# Tuning an antibody against a Methylococcaceae regulator

The target is a putative transcriptional regulator from Methylococcaceae, possibly just one domain of it: MDIGDFLKRRRRQAGLTQEELAKKSRMSQSQISQIERGISDNVTIWNLRSIAKALGCAVVDLLPESDKKPRH

The starting binder is an antibody Fv, with each chain numbered sequentially: VH: QVQLQESGAELVRPGASVKLSCKASGYTSTNAQTNWVKQRPGQGLEWIGNIYSGNGNTNYNQKFKDKATLTVDKSSNTAYIQLSSPTSEDSAVYYCTRIRWLIYYWGQGTTLTVSA VL: DIQLTQSPALMSASPGEKVTMTCSASSSVYAVYWYQQKPRSSPKPWIYLTSRLASGVPARFSGSGSGTSYSLTISSMEAEDAATYYCQQEKETSLTFGGGTKLELK

This is the structural model for those sequences.
């Protein structure tokens, strides 16, 4: 599970469309879609900070290693 | 794992334009961000600029705006830096680095020597 | 724009000593990266997002800080840790590097 998968999960949990998240994070909807689909992996700390602020979560909540608890 | 292979060392005369390359392998992206970094002998790291392969958009350090031109060949997954009118101040190791999921992966560097 | 100042520029440590070096930003930044560079080699990712170790980095390394003040710590110096360390921050479209701290084996 990559950062894009965690982003999609957190966005859906926040009840936001990709376009709404893009607006709140000052990114394009296309960029959000490409990151979630794993097509674009040029994600910077700056990007994650903006996304996390828009989602109301911490940057660590979007990272695979923060979710290293056993999973089923 | 991204592997970045930079072009070989160059020795050029002052004023002779030079073009260095950075080829990525091991992974491809529809919109890779490649950064270029200069390091003069015994000195620190200096960011030159970056380029996005998806649309060719560039961002430059103002210091290098009239010195460096960044281009990309998306089909070969290769980024380029062209240095115009080189002087001895341009003698340095030039690194390419590519971000993938918060980590910047670095090439081995290309040594450019501008002869007196 | 943001300037990163690393201190000290040069330091040495004996095996087993605790090492701490700093990276100060001219204005608040969200996080910093750290790189290890040995002679004739490219910089290696060492610490990202202020405190997360890159793959293969020994557990004796740690990073901390917030705002304008960041540090890299080695809990117990090893000979292989002798290198130059650079901090880096990123803004929306640009990167900034510190001047480096050269760590020598005493």
């Amino acid at each position: 599970m990559d950062i894009g998968d965690f982003l999609k999960r957190r966005r859906r949990q926040a009840g936001l469309t990709q376009e709404e998240l893009a607006k709140k994070s000052r990114m394009s909807q296309s960029q959000i879609s490409q990151i979630e689909r794993g097509i674009s992996d040029n994600v910077t700390i700056w990007n994650l900070r903006s996304i996390a602020k828009a989602l109301g979560c911490a940057v660590v909540d979007l990272l695979p290693e923060s979710d290293k608890k056993p999973r089923h | 794992q991204v592997q970045l292979q930079e072009s070989g060392a160059e020795l050029v005369r002052p004023g002779a334009s030079v073009k260095l390359s950075c080829k990525a392998s091991g992974y491809t992206s529809t919109n890779a961000q490649t950064n270029w970094v200069k390091q003069r002998p015994g000195q620190g790291l200096e960011w030159i600029g970056n380029i996005y392969s998806g649309n060719g958009n560039t961002n430059y350090n103002q210091k290098f705006k009239d010195k460096a031109t960044l281009t990309v060949d998306k089909s070969s997954n290769t980024a380029y830096i062209q240095l115009s009118s080189p002087t001895s101040e341009d003698s340095a190791v030039y690194y390419c680095t590519r971000i993938r999921w918060l980590i910047y992966y670095w090439g081995q560097g290309t040594t450019l020597t501008v002869s007196a | 724009d943001i300037q990163l100042t690393q201190s000290p520029a040069l330091m040495s440590a004996s095996p087993g000593e605790k090492v701490t070096m700093t990276c100060s930003a001219s204005s608040s930044v969200y996080a910093v990266y750290w790189y290890q560079q040995k002679p004739r080699s490219s910089p290696k990712p060492w610490i990202y997002l202020t405190s997360r170790l890159a793959s293969g980095v020994p557990a004796r390394f740690s990073g901390s800080g917030s705002g304008t003040s960041y540090s890299l710590t080695i809990s117990s110096m090893e000979a292989e840790d002798a290198a130059t360390y650079y901090c880096q921050q990123e803004k929306e479209t640009s990167l900034t590097f510190g001047g480096g701290t050269k760590l020598e084996l005493k």

The site centers on a target loop running from G38 to T44, along with helix residues including I3, I35, I45, W46, L48, R49 and V59. The heavy chain meets the loop through CDR-H1 and CDR-H3, while the light chain gathers around I45. Every structure and binding effect here is a model prediction, and experiments might show otherwise.

1. Problem: What do heavy-chain S29Y in CDR-H1 and R100Y in CDR-H3 do together? Solution: Predicted affinity is far lower than for the starting design. S29 only grazes target I39, S40 and D41, but R100 forms a salt bridge with D41. The candidate cannot be placed reliably on the target. Tyrosine has no positive charge to offer D41, a plausible cost, though added bulk at 29 may also matter.

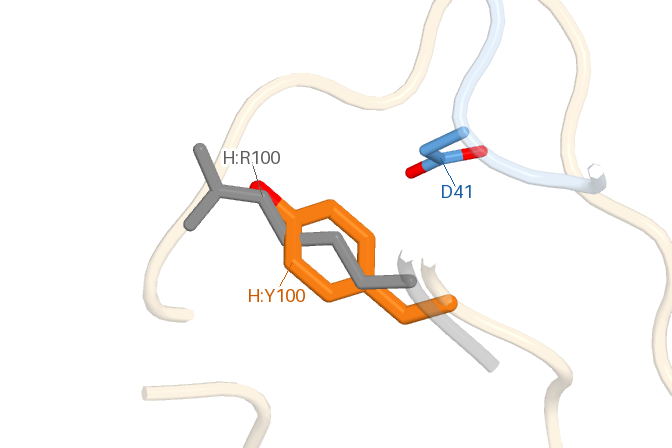
Heavy-chain R100Y beside target D41, with the old side chain in gray, the new one in orange and the target in blue. Here and below, any dashes link polar atoms that lie close in one sampled model; the text counts only contacts that most of the models share.

2. Problem: How does heavy-chain L102D fare with light-chain E90F? Solution: The pair is computed to be strongly unfavorable. In CDR-H3, L102 nestles among target I3, V43, T44, I45 and L48, and shares a backbone hydrogen bond with V43. In CDR-L3, E90 hydrogen-bonds to T44 and the backbone of I45 and W46. No dependable complex emerges. Either mismatch could be responsible: a charge in a greasy pocket, or a nonpolar ring against polar groups.

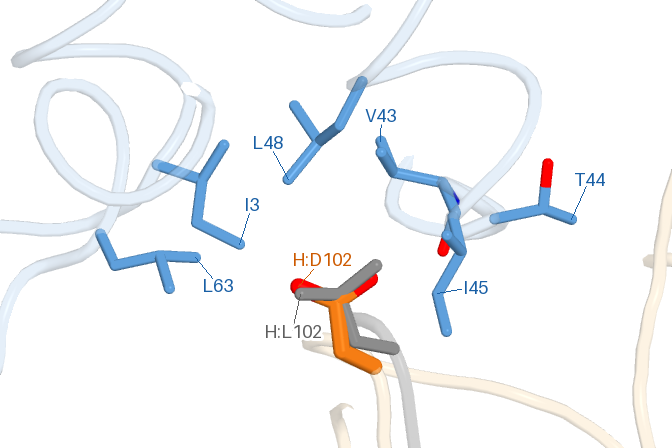
Heavy-chain L102D, laid onto the earlier design's pose, with target I3, V43, T44, I45, L48 and L63.

3. Problem: What follows from heavy-chain Y104Q in CDR-H3? Solution: Predicted affinity is much lower, and the binding geometry becomes uncertain. Y104 merely brushes target T44, so its contacts do not explain the result. The ring may help hold CDR-H3 in shape.

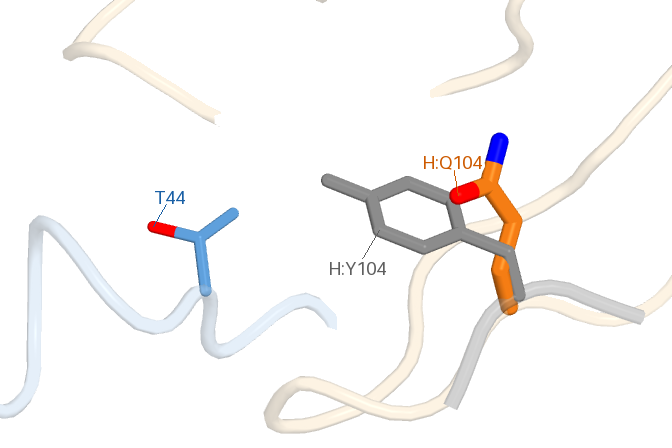
Heavy-chain Y104Q near target T44, laid onto the earlier design's pose.

4. Problem: What about light-chain E90I on its own? Solution: This mutation is computed to be highly unfavorable, leaving no trustworthy pose. Glutamate sits at the start of the target helix that begins around I45, where exposed backbone NH groups typically welcome an acidic partner. Isoleucine, like the earlier phenylalanine, cannot accept hydrogen bonds there or from T44, which probably accounts for the loss.

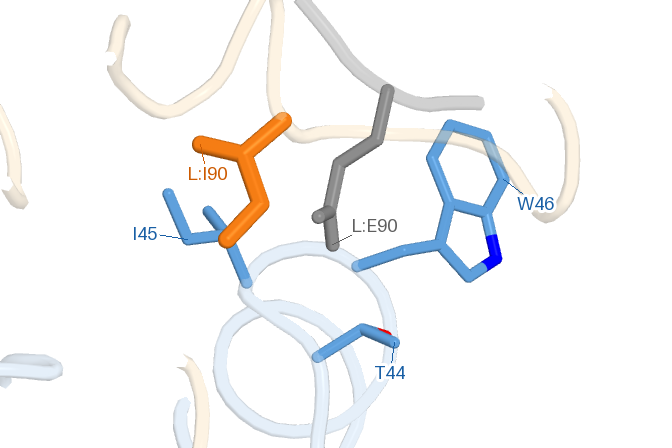
Light-chain E90I with target T44, I45 and W46, laid onto the earlier design's pose.

5. Problem: What happens with heavy-chain S29R and L102R? Solution: Predicted affinity is far lower. S29 has only glancing contacts to lose, whereas L102 occupies the hydrophobic pocket lined by target I3, V43, I45 and L48. The new arrangement is unresolved. Both charges tried at 102 accompany steep losses, suggesting a need for a nonpolar side chain, though neither is tested alone.

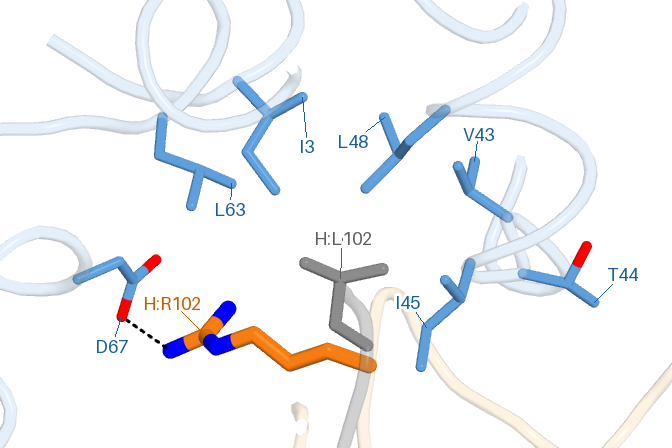
Heavy-chain L102R with target I3, V43, T44, I45, L48, L63 and D67.

6. Problem: How do heavy-chain T30W and W101L affect the design? Solution: Together they are computed to be very unfavorable, and the antibody has no clear placement. T30 in CDR-H1 rests on target I39. W101 in CDR-H3 spreads across I3, I35, D41 and V43, with a backbone hydrogen bond to D41. Leucine probably covers less of that surface, while tryptophan at 30 may crowd the loop.

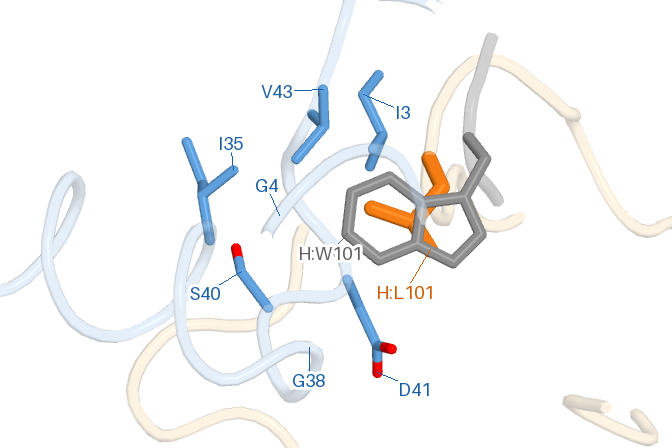
Heavy-chain W101L with target I3, G4, I35, G38, S40, D41 and V43.

7. Problem: What does light-chain Y30W in CDR-L1 bring? Solution: Predicted affinity is lower. Y30 lies against target I45, R49 and V59, and the tryptophan candidate gives no reliable picture of its contacts. Both residues are aromatic, so tyrosine's particular size and shape may matter here.

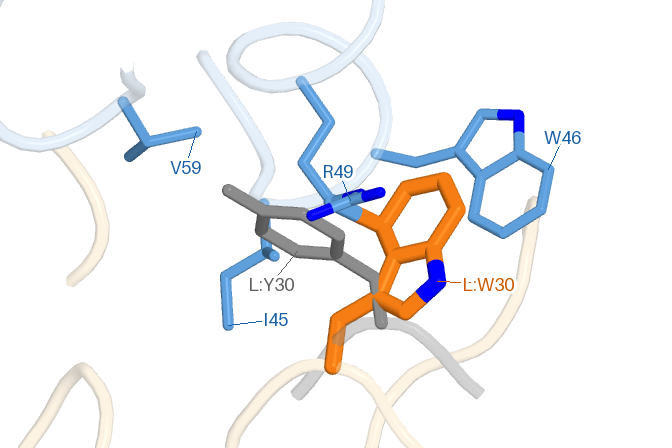
Light-chain Y30W with target I45, W46, R49 and V59.

8. Problem: What is the effect of heavy-chain I99T with light-chain Y30R? Solution: The combination is computed to be strongly unfavorable, with the binding mode left in doubt. I99 in CDR-H3 leans on target N42 and T44, and threonine offers less nonpolar surface. Arginine at light-chain 30 gives up the ring and could bring a like charge close to target R49. Their effects cannot be separated.

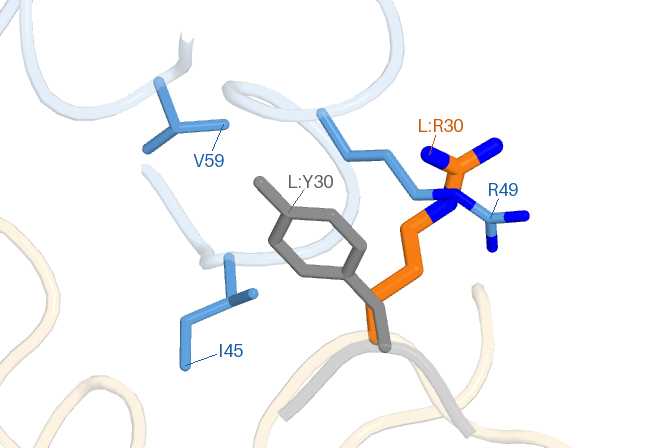
Light-chain Y30R, laid onto the earlier design's pose, with target I45, R49 and V59.

9. Problem: How does light-chain L49K in CDR-L2 perform? Solution: Predicted affinity is much lower. Leucine touches target I45 and V59, both hydrophobic, while the lysine candidate finds no convincing fit. Burying a charged amine against this patch would mean stripping away its water, a likely reason for the drop.

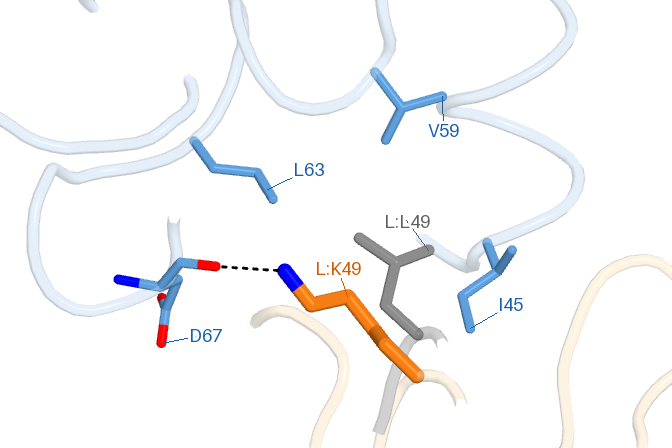
Light-chain L49K with target I45, V59, L63 and D67.

10. Problem: What comes of heavy-chain S29R with I99F? Solution: This candidate is computed to be highly unfavorable and cannot be positioned with confidence. Both mutations add bulk by the target loop, with S29 skimming I39 to D41 and I99 meeting N42 and T44. Crowding at either spot is possible.

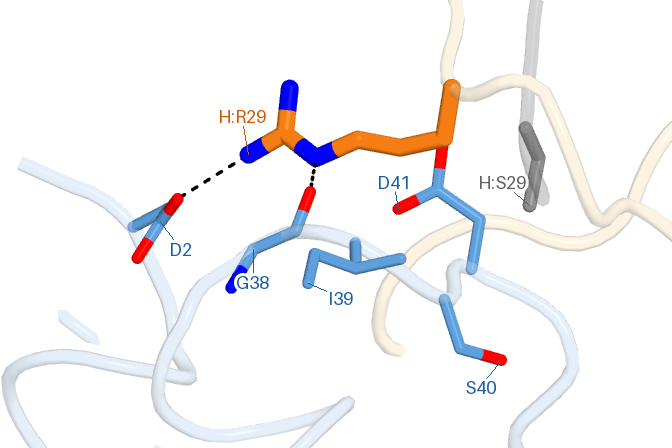
Heavy-chain S29R with target D2, G38, I39, S40 and D41.

11. Problem: What about heavy-chain Y104H plus light-chain K91P in CDR-L3? Solution: Predicted affinity is far lower, and the pose is unreliable. Y104 has only marginal contact with target T44, as does K91 with W46, so lost contacts explain little. Histidine may not reproduce tyrosine's support of CDR-H3, or proline may distort the backbone next to light-chain E90.

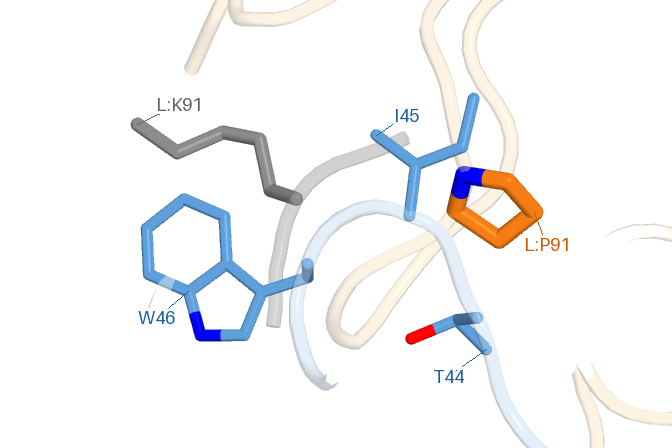
Light-chain K91P with target T44, I45 and W46, laid onto the earlier design's pose.

12. Problem: How does heavy-chain I99L fare with light-chain Y30D? Solution: The pair is computed to be very unfavorable, with no well-defined complex. Leucine is a modest change for the residue facing target N42 and T44. Aspartate is the likelier culprit, since it replaces the ring lying on I45, R49 and V59 with a short, charged group, but that remains an inference.

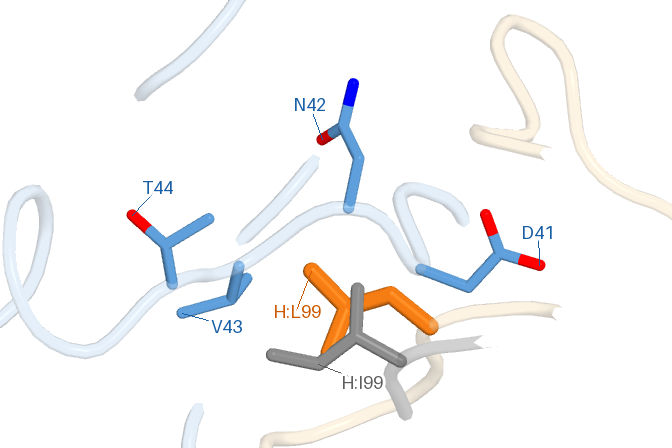
Heavy-chain I99L with target D41, N42, V43 and T44.

13. Problem: What do light-chain K91G and E92K do in CDR-L3? Solution: Predicted affinity is higher, making this the best design so far, and both mutations carry forward. Position 91 still just grazes target W46, and K92 rests against it as E92 did. Elsewhere, heavy-chain T30 loses touch with I39, and light-chain E90 loses its hydrogen bond to T44. The contacts do not explain the gain. Glycine's flexibility or lysine's fit along the tryptophan ring might contribute.

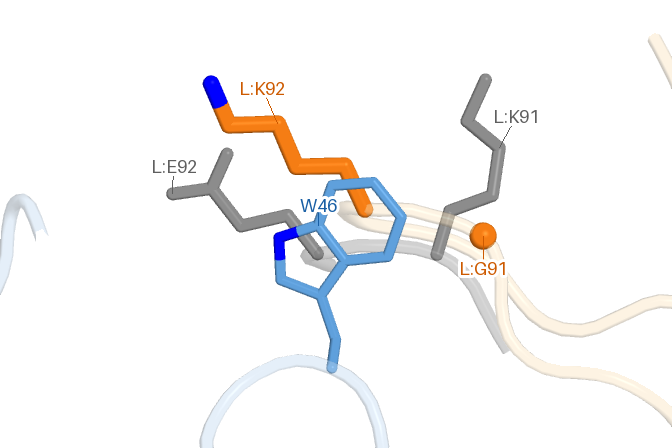
Light-chain E92K and K91G beside target W46.

14. Problem: What happens with heavy-chain I99M and W101M? Solution: Predicted affinity is lower than for the best design so far. M99 keeps target N42 and T44 and adds V43. M101, however, touches only D2 and I3, giving up tryptophan's contacts with I35, G38, S40, D41 and V43 and its backbone hydrogen bond to D41. Heavy-chain N31 also loses its backbone hydrogen bond to N42. As with leucine at 101, the missing broad ring is a plausible cause.

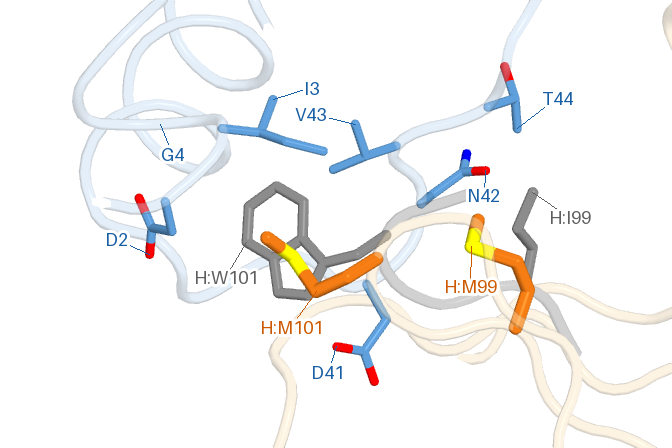
Heavy-chain W101M and I99M with target D2, I3, G4, D41, N42, V43 and T44.

15. Problem: How does heavy-chain I99L perform with light-chain A54L in CDR-L2? Solution: This pairing is computed to be favorable, and both mutations join the best design so far. L99 retains target N42 and T44 and also reaches V43, while position 54 makes no lasting target contact before or after. Leucine may fit the loop more snugly, though neither mutation can take sole credit. The result also points further toward Y30D as the trouble in candidate 12.

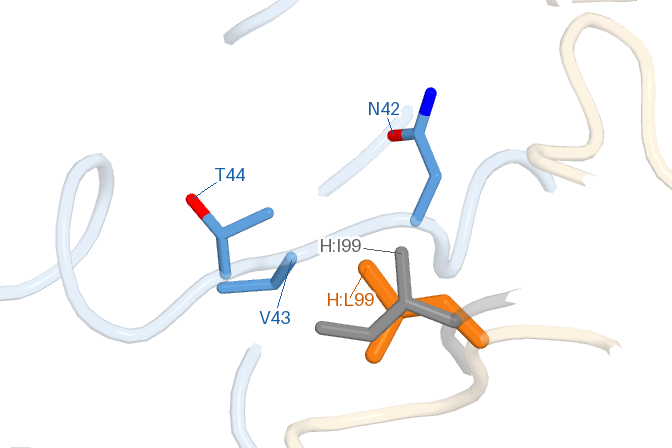
Heavy-chain I99L beside target N42, V43 and T44.

16. Problem: What does heavy-chain G56D in CDR-H2 change? Solution: Predicted affinity is about the same, and the mutation is not kept. Neither glycine nor aspartate engages the target consistently, so the added charge probably just faces solvent.

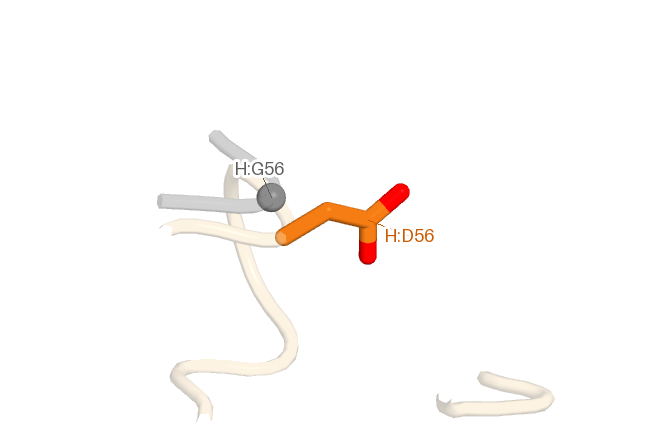
Heavy-chain G56D, with no target residue close enough to be drawn.

17. Problem: What is the effect of heavy-chain Y52I in CDR-H2? Solution: The mutation is computed to be favorable and becomes part of the best design so far. Both side chains only brush target N42, but the surroundings shift. Heavy-chain N31 gains a hydrogen bond to target Q34, heavy-chain Q33 gains one to N42, and W101 settles against S40. Light-chain E90 loses its bond to the W46 backbone. The smaller residue may let neighboring loops sit closer to the target.

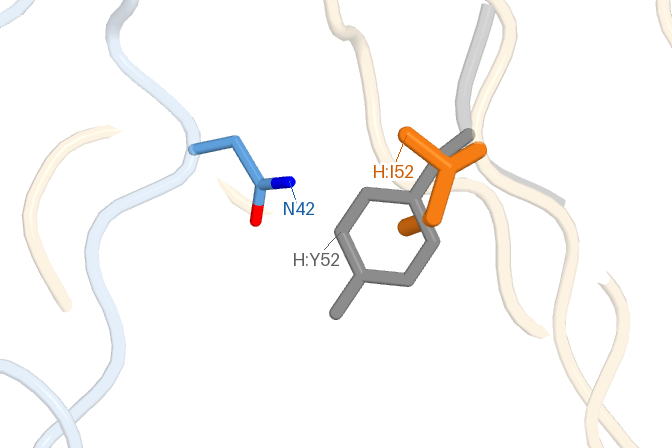
Heavy-chain Y52I near target N42.

18. Problem: What do heavy-chain L99G and light-chain S55T do together? Solution: Predicted affinity is far lower, no credible pose remains, and neither mutation is kept. S55 in CDR-L2 has no persistent target contact, whereas L99 sits against N42 and T44. Glycine removes that side chain and may loosen CDR-H3, making it the more likely cause.

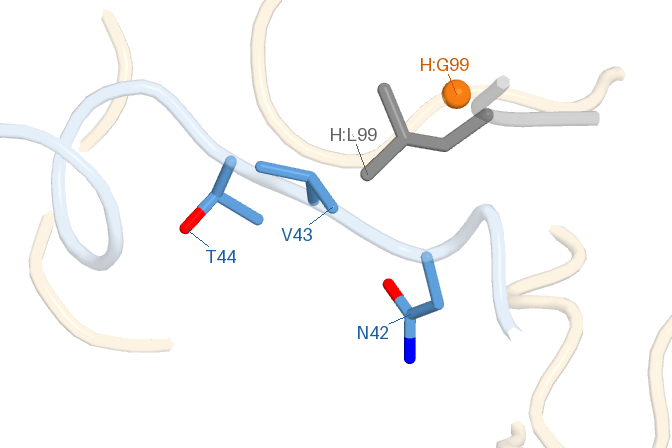
Heavy-chain L99G with target N42, V43 and T44, laid onto the earlier design's pose.

The best design overall is candidate 17, carrying heavy-chain Y52I and I99L and light-chain A54L, K91G and E92K: VH: QVQLQESGAELVRPGASVKLSCKASGYTSTNAQTNWVKQRPGQGLEWIGNIISGNGNTNYNQKFKDKATLTVDKSSNTAYIQLSSPTSEDSAVYYCTRLRWLIYYWGQGTTLTVSA VL: DIQLTQSPALMSASPGEKVTMTCSASSSVYAVYWYQQKPRSSPKPWIYLTSRLLSGVPARFSGSGSGTSYSLTISSMEAEDAATYYCQQEGKTSLTFGGGTKLELK

Its predicted affinity is far higher than that of the start, and its interface is modelled with moderate confidence. That model again shows heavy-chain T30 against target I39 and light-chain E90 hydrogen-bonded to T44.

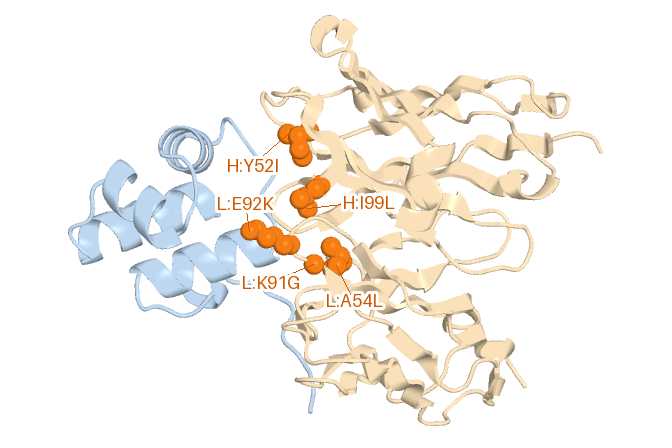
The whole final complex, with the target in pale blue, the binder in pale orange and side chains that differ from the start as orange spheres.

So what does this target want? The predictions favor a CDR-H3 that follows the target loop, with backbone hydrogen bonds to D41 and V43. In the heavy chain, that means an aliphatic residue such as leucine at 99, a positive R100 for D41, a broad W101 over I3 and I35, and a nonpolar L102 in the pocket by V43 and L48, although these preferences rest on paired mutations. Polar CDR-H1 residues supply hydrogen bonds to target Q34, D41 and N42. In the light chain, the predictions favor Y30 and L49 against target I45, and an acidic E90 for T44 and the adjoining backbone.

They disfavor charges on the hydrophobic patches, nonpolar replacements for light-chain E90, and changes to heavy-chain Y104 despite its scant contact. The computed gains come from modest changes around a preserved core: isoleucine at heavy-chain 52, light-chain G91 with K92, and heavy-chain L99 with light-chain L54.